The target is a substrate-binding domain-containing protein from Micrococcales.

Target sequence: MTVLRGDFTRASGRRAAEELLAAGVPAALIAANDQMALGALDVLRGAGIRVPDDVLVTGFDGIEAAALSQPPLTTIRQPMIDLGRAAVQVLARRLENAEADPVVARLPLQILLRESSQRPV

Starting nanobody, numbered sequentially along its chain: EVQLQASGGGLVQAGGSLRLSCAASGRTFNRYGMAWFRQAPGKEREFVTAINWSDGSTSYTDSVKGRFTISRDNAKNTVYLEMNSLKPEDTAVYYCATRQRVLDPGGLRPRIETYWGQGTQVTVSS

All structures and binding outcomes here come from computation, and none has been measured.

## Step 1: P110R

What happens when P110, a CDR3 proline resting against the target's R119, becomes arginine? Predicted affinity increases sharply, and this becomes the working design.

R110 has no lasting contact with the target, but the binder's R99 gains a hydrogen bond to the backbone of target L21. Proline restricts the backbone, so its removal may let CDR3 settle more favorably.

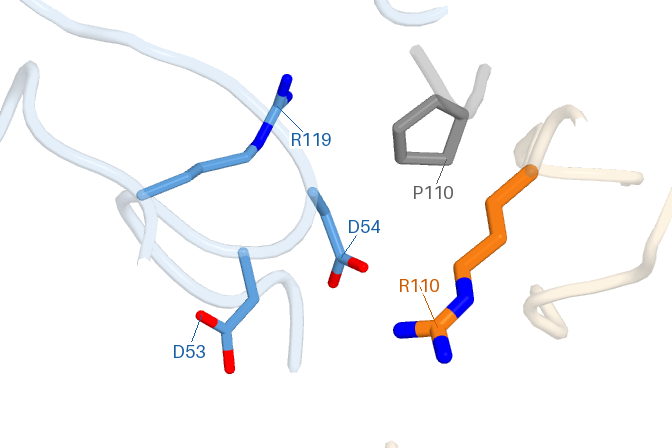
P110R near target D53, D54 and R119, with the old side chain gray, the new one orange and target residues blue. Here and below, any dashes link polar atoms that lie close in one sampled model; the description keeps to bonds found in a majority of the models.

## Step 2: R99L

R99 in CDR3 hydrogen-bonds to the target's L21 backbone and lies against L21 and I49. How does leucine fare here? It outperforms arginine in silico, and the swap is kept.

L99 only grazes target L21 and A47. Elsewhere, binder I112 meets target I49, T114 hydrogen-bonds to the L21 backbone, and W116 reaches A22. This hydrophobic patch probably suits a compact, uncharged side chain that lets its neighbors close in.

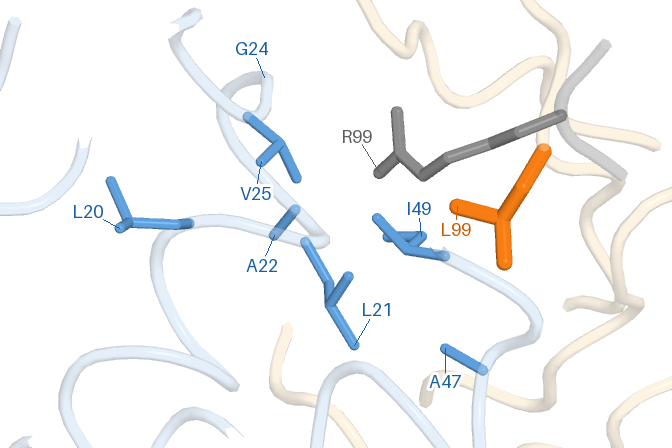
R99L among target L21, A22, V25, A47 and I49.

## Step 3: R109F

R109 in CDR3 sits near another positive charge, the target's R119. What does phenylalanine do in its place? The design scores about level with the working design, which keeps R109.

F109 removes the like-charge pairing and leans on target A27. Both changes sound useful, but they seem to count for little here.

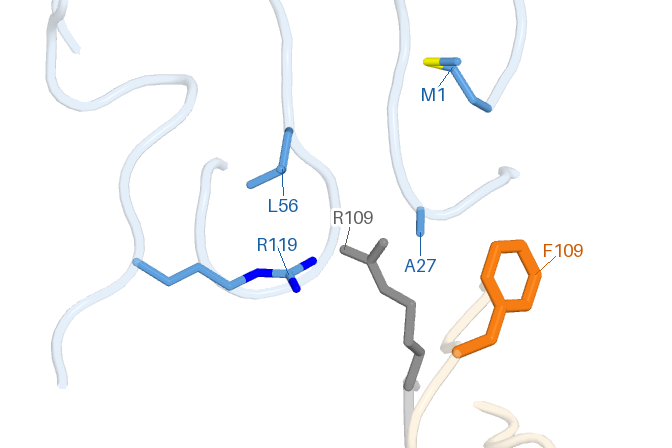
R109F with target M1, A27, L56 and R119.

## Step 4: Q100H

Does it matter if Q100, a CDR3 residue with no regular target contact, becomes histidine? Predicted affinity is essentially unchanged, and the swap is left behind.

H100 also stays clear of the target, which probably explains the indifference.

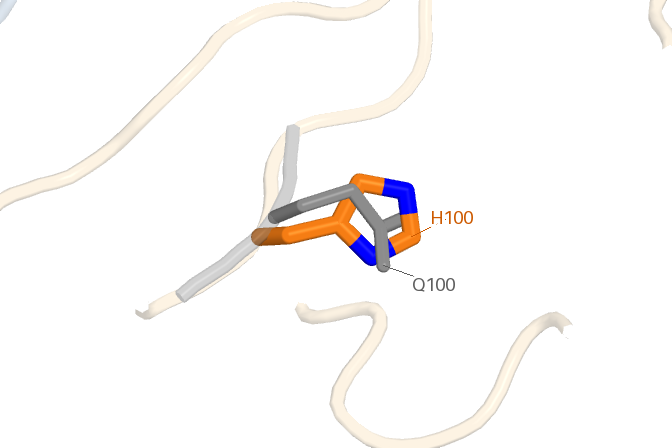
Q100H, with no target residue near enough to draw.

## Step 5: N52L

N52 in CDR2 hydrogen-bonds to the target's R45 backbone, pairs its own backbone with that of G46, and touches G48. Can leucine take its place? The variant scores far below the working design and is dropped.

No reliable binding arrangement emerges. Leucine is close to asparagine in size, but its side chain cannot hydrogen-bond. The exposed backbone at the end of this target helix likely needs a small polar partner.

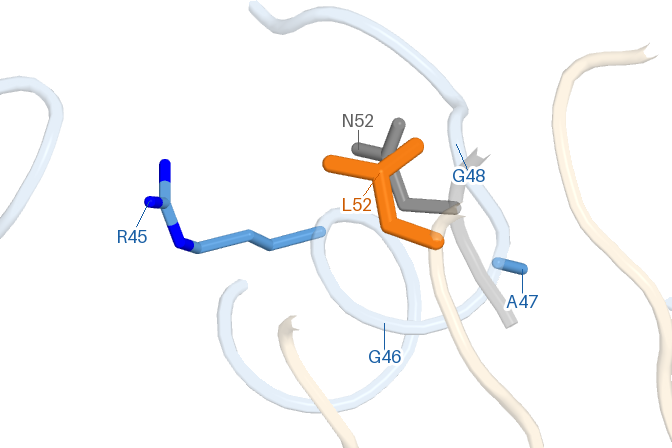
N52L beside target R45, G46, A47 and G48.

## Step 6: T58Y and R101H

T58 in CDR2 brushes target G46, while R101 in CDR3 forms a salt bridge with target D54, close to the like-charged R50. What follows from placing tyrosine at 58 and histidine at 101? The modelled interface deteriorates, so neither is kept.

Y58 still only brushes G46, and H101 hardly reaches D54. The lost salt bridge is a plausible cause, though the two swaps cannot be judged separately.

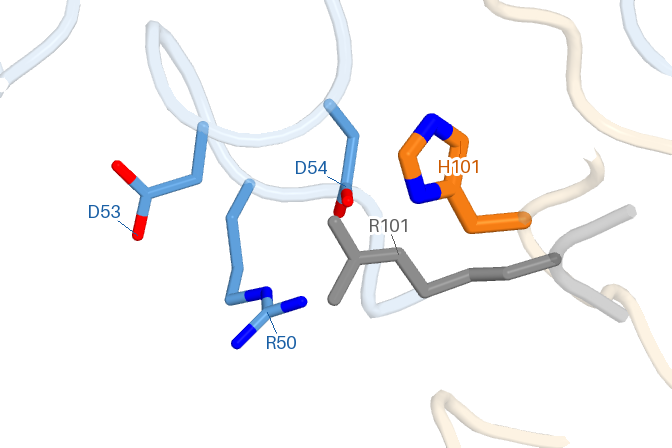
R101H with target R50, D53 and D54.

## Step 7: G33Y and R111P

G33 in CDR1 lightly touches target A47, and R111 in CDR3 lightly touches target V25. How do tyrosine at 33 and proline at 111 perform together? They underperform badly in silico and are discarded.

The complex cannot be modelled with confidence. Tyrosine may crowd a space that only glycine fits, or proline may distort CDR3.

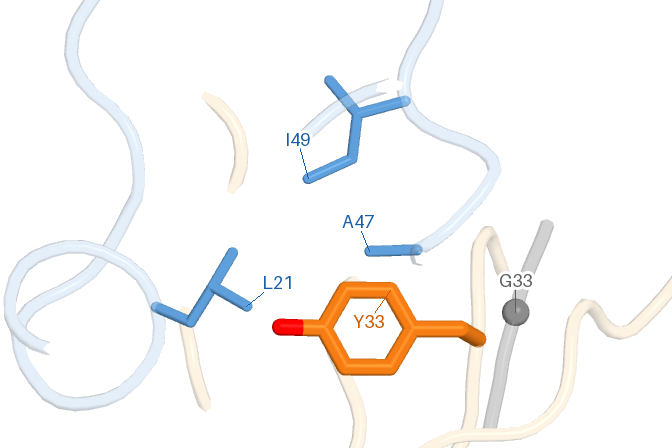
G33Y near target L21, A47 and I49.

## Step 8: R109E

Binder R109 still lies near the target's R119. What if glutamate reverses its charge? Predicted affinity decreases steeply, and R109 stays.

E109 finds no lasting partner. The binder moves on the target, and its I51 and N52 lose their hydrogen bonds to the backbone of target R45 and G46. Since phenylalanine was tolerated, the negative charge may be the problem, but the local contacts do not show why.

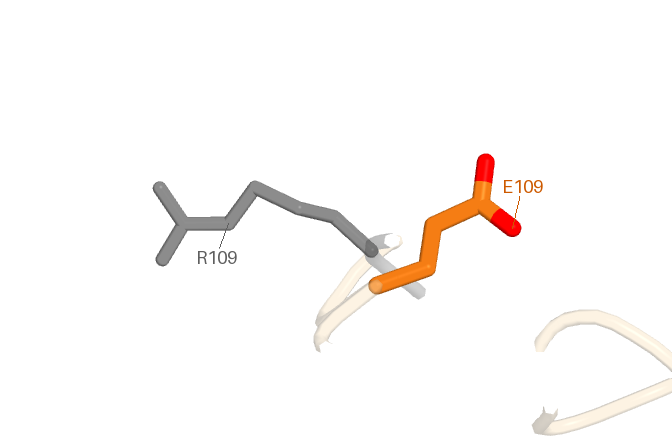
R109E with the old binder laid onto the new pose, and no target residue near enough to draw.

## Step 9: T58L and R101S

Binder T58 skims target G46, and R101 holds its salt bridge to target D54. What about leucine at 58 with serine at 101? This pair scores far below the working design and is set aside.

L58 remains marginal, and S101 hydrogen-bonds to D54. The binder repositions, however, separating its T114 and W116 from target L21 and A22. As in step 6, arginine's reach and charge may be missed, but position 58 changes both times and could also be responsible.

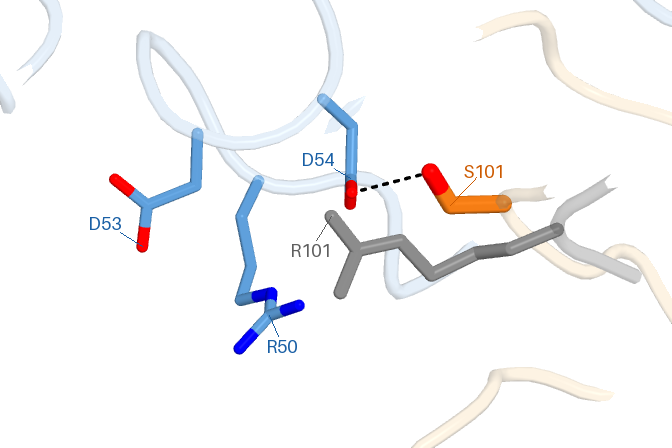
R101S with target R50, D53 and D54.

## Step 10: A50L

A50 in CDR2 sits against the target's A47. How does the larger leucine do? The modelled interface deteriorates severely, so alanine remains.

L50 contacts target G46 and A47, and binder G33 gains a backbone hydrogen bond to A47. But the binder is displaced: its F47 leaves target L21, I51 loses its backbone bond to G46, and N52 leaves G48. The extra bulk probably disrupts a close fit.

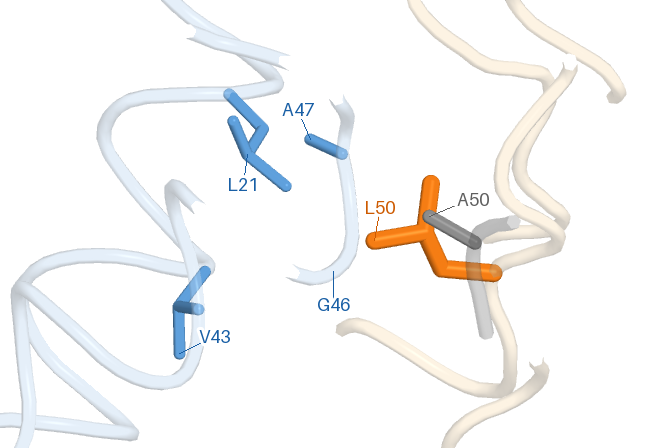
A50L among target L21, V43, G46 and A47.

## Step 11: R31I and Y32R

In CDR1, R31 has no regular target contact and Y32 rests on target R50. What comes of isoleucine at 31 and arginine at 32? Predicted affinity increases, and both swaps enter the working design.

I31 stays off the target. R32 lies along target G48, R50 and D54, forming a salt bridge with D54 despite the nearby positive R50. Binder R101 is no longer close to R50, R110 nears target R119, and T114 loses its bond to L21. A flexible polar side chain at 32 may fit this loop better, but neither swap can be credited alone.

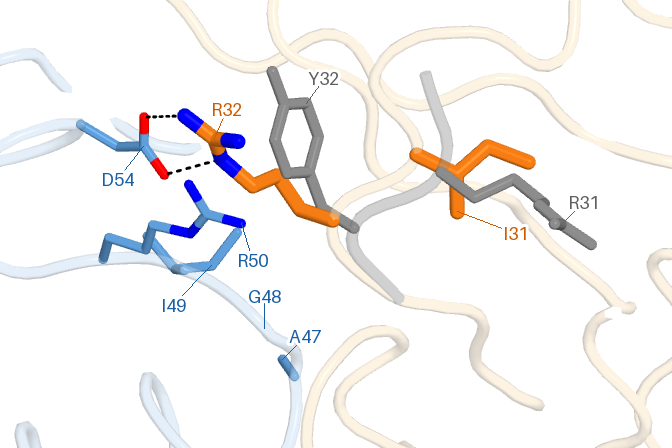
Y32R and R31I, with target A47, G48, I49, R50 and D54.

## Step 12: D55Y

D55 in CDR2 forms a salt bridge with the target's R45. What is the effect of tyrosine here? The variant performs about equally in silico, and D55 is retained.

Y55 makes no persistent contact, so the bridge appears dispensable. Salt bridges exposed to water often contribute little.

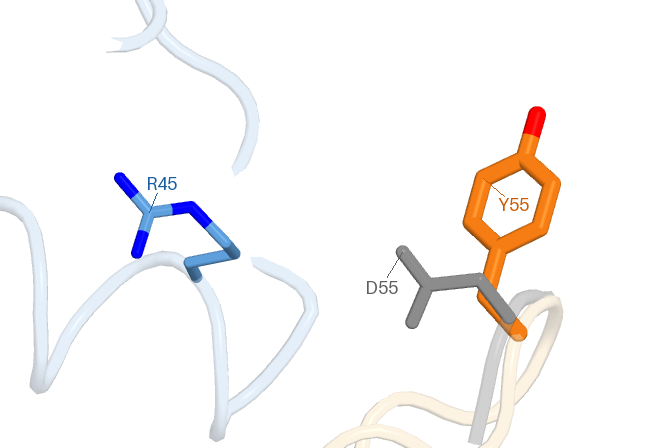
D55Y beside target R45.

## Step 13: R110F

Binder R110 now lies close to the target's like-charged R119. Does phenylalanine change anything? Predicted affinity holds steady, and the working design keeps R110.

F110 does not engage the target. With such different side chains doing equally well, the gain in step 1 probably comes from removing proline.

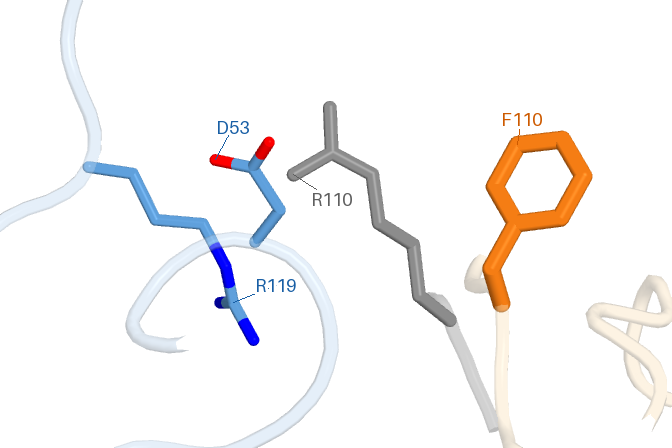
R110F with target D53 and R119.

## Step 14: R32Q

Binder R32 touches target G48 and R50 and forms a salt bridge with D54. How does neutral glutamine compare? It scores about the same, so R32 stays.

Q32 keeps only the G48 contact. Binder R101 is again near target R50, and L99 loses touch with I49. The salt bridge from 32 therefore seems an unlikely explanation for step 11, which may owe more to the G48 contact, the removal of tyrosine or R31I.

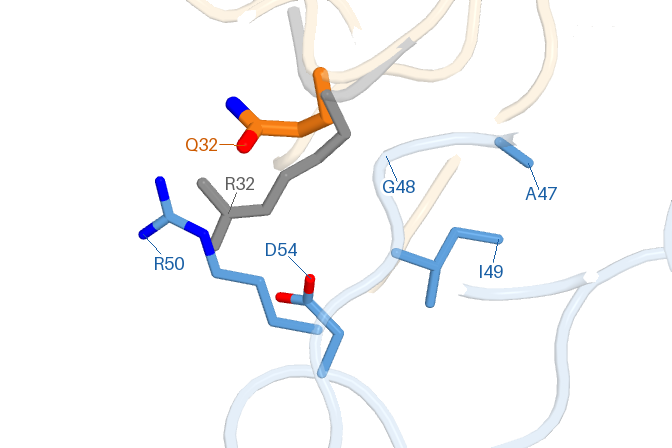
R32Q with target G48, I49, R50 and D54.

## Step 15: D55S and S57N

In CDR2, D55 pairs with the charge of target R45, and S57 hydrogen-bonds to that residue's backbone. What happens with serine at 55 and asparagine at 57? The modelled interface is about as good as before, and the pair is not adopted.

S55 is out of contact, and N57 just grazes R45 and G46. Binder T114 regains its bond to target L21, while R110 moves away from R119. Either the lost bonds matter little or these changes offset them.

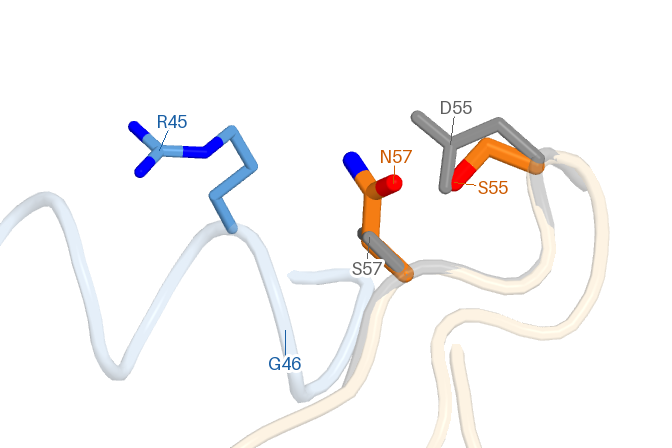
S57N and D55S near target R45 and G46.

## Step 16: I112V

I112 in CDR3 nestles against target V25, I49 and D54. What does shortening it to valine do? Predicted affinity stays much the same, and isoleucine remains.

V112 touches the same residues, while binder R101 settles against D54 and R110 draws away from target R119. Either branched hydrophobic side chain seems able to cover this patch.

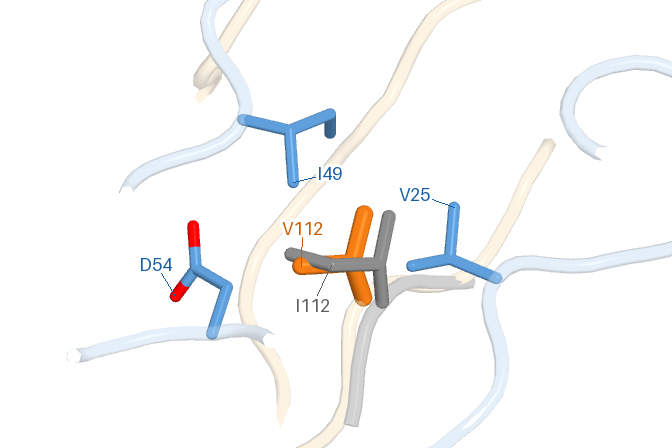
I112V against target V25, I49 and D54.

## Step 17: A50F and N52Y

Binder A50 touches target A47, and N52 engages the backbone from R45 to G48. How do phenylalanine at 50 and tyrosine at 52 fare? They underperform by a wide margin in silico and are not kept.

The binder sits differently. F50 meets target A22, while Y52 hydrogen-bonds to E18 and touches V43, G46 and A47. Binder R32 trades target R50 and D54 for the A47 backbone. The rings are probably too large for the original fit, consistent with steps 5 and 10, and the new contacts do not compensate.

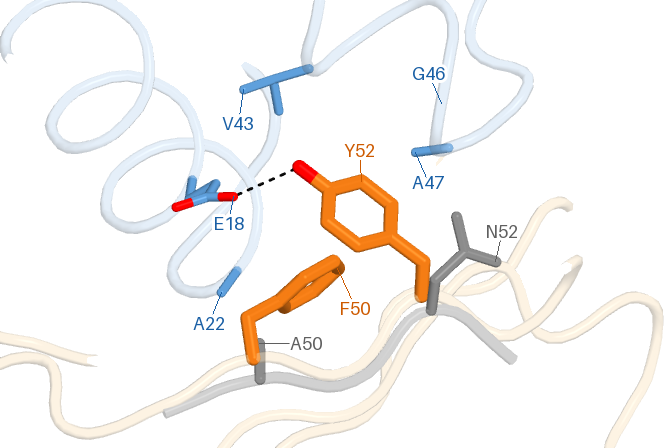
N52Y and A50F with target E18, A22, V43, G46 and A47, the old binder laid onto the new pose.

## Step 18: G33M and S59A

G33 in CDR1 skims target A47, and S59, at the edge of CDR2, rests on target G46. What results from methionine at 33 and alanine at 59? Predicted affinity decreases greatly, and both are rejected.

The prediction yields no dependable placement. As in step 7, crowding at 33 is a plausible cause, but the accompanying swap leaves this unproven.

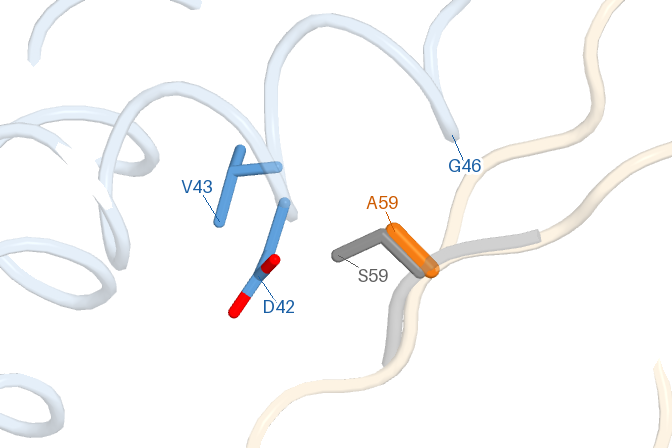
S59A near target D42, V43 and G46.

## What this target wants

The best design is the one from step 11, carrying R31I, Y32R, R99L and P110R. It scores far above the starting nanobody, and its interface is predicted with confidence.

Final sequence: EVQLQASGGGLVQAGGSLRLSCAASGRTFNIRGMAWFRQAPGKEREFVTAINWSDGSTSYTDSVKGRFTISRDNAKNTVYLEMNSLKPEDTAVYYCATLQRVLDPGGLRRRIETYWGQGTQVTVSS

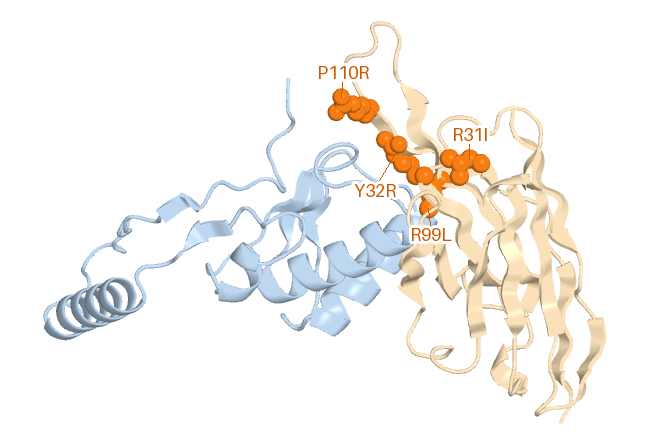
The whole final complex, with the target pale blue, the binder pale orange and side chains that differ from the start as orange spheres.

The predictions favor a close fit around target R45 to G48. Binder I51 and N52 hydrogen-bond to the backbone there, with small, polar asparagine preferred at 52. Position 50 does best as alanine, and glycine is the cautious choice at 33.

The target's hydrophobic L21, A22, V25, A47 and I49 call for nonpolar partners: leucine at binder position 99 and isoleucine or valine at 112. Framework F37 and F47 also cover this surface, and T61 hydrogen-bonds to target E18, though none of these is varied.

Beside the target's G48 to D54 loop, arginine or glutamine serves at binder position 32, alongside I31. R101 is worth keeping, although it is only tested in paired swaps. The salt bridges from 32 and 55 appear optional, and relieving like charges near target R119 brings no clear gain.

The models argue against added bulk at binder position 50 and probably 33, leucine or probably tyrosine at 52, glutamate at 109, and proline at 110.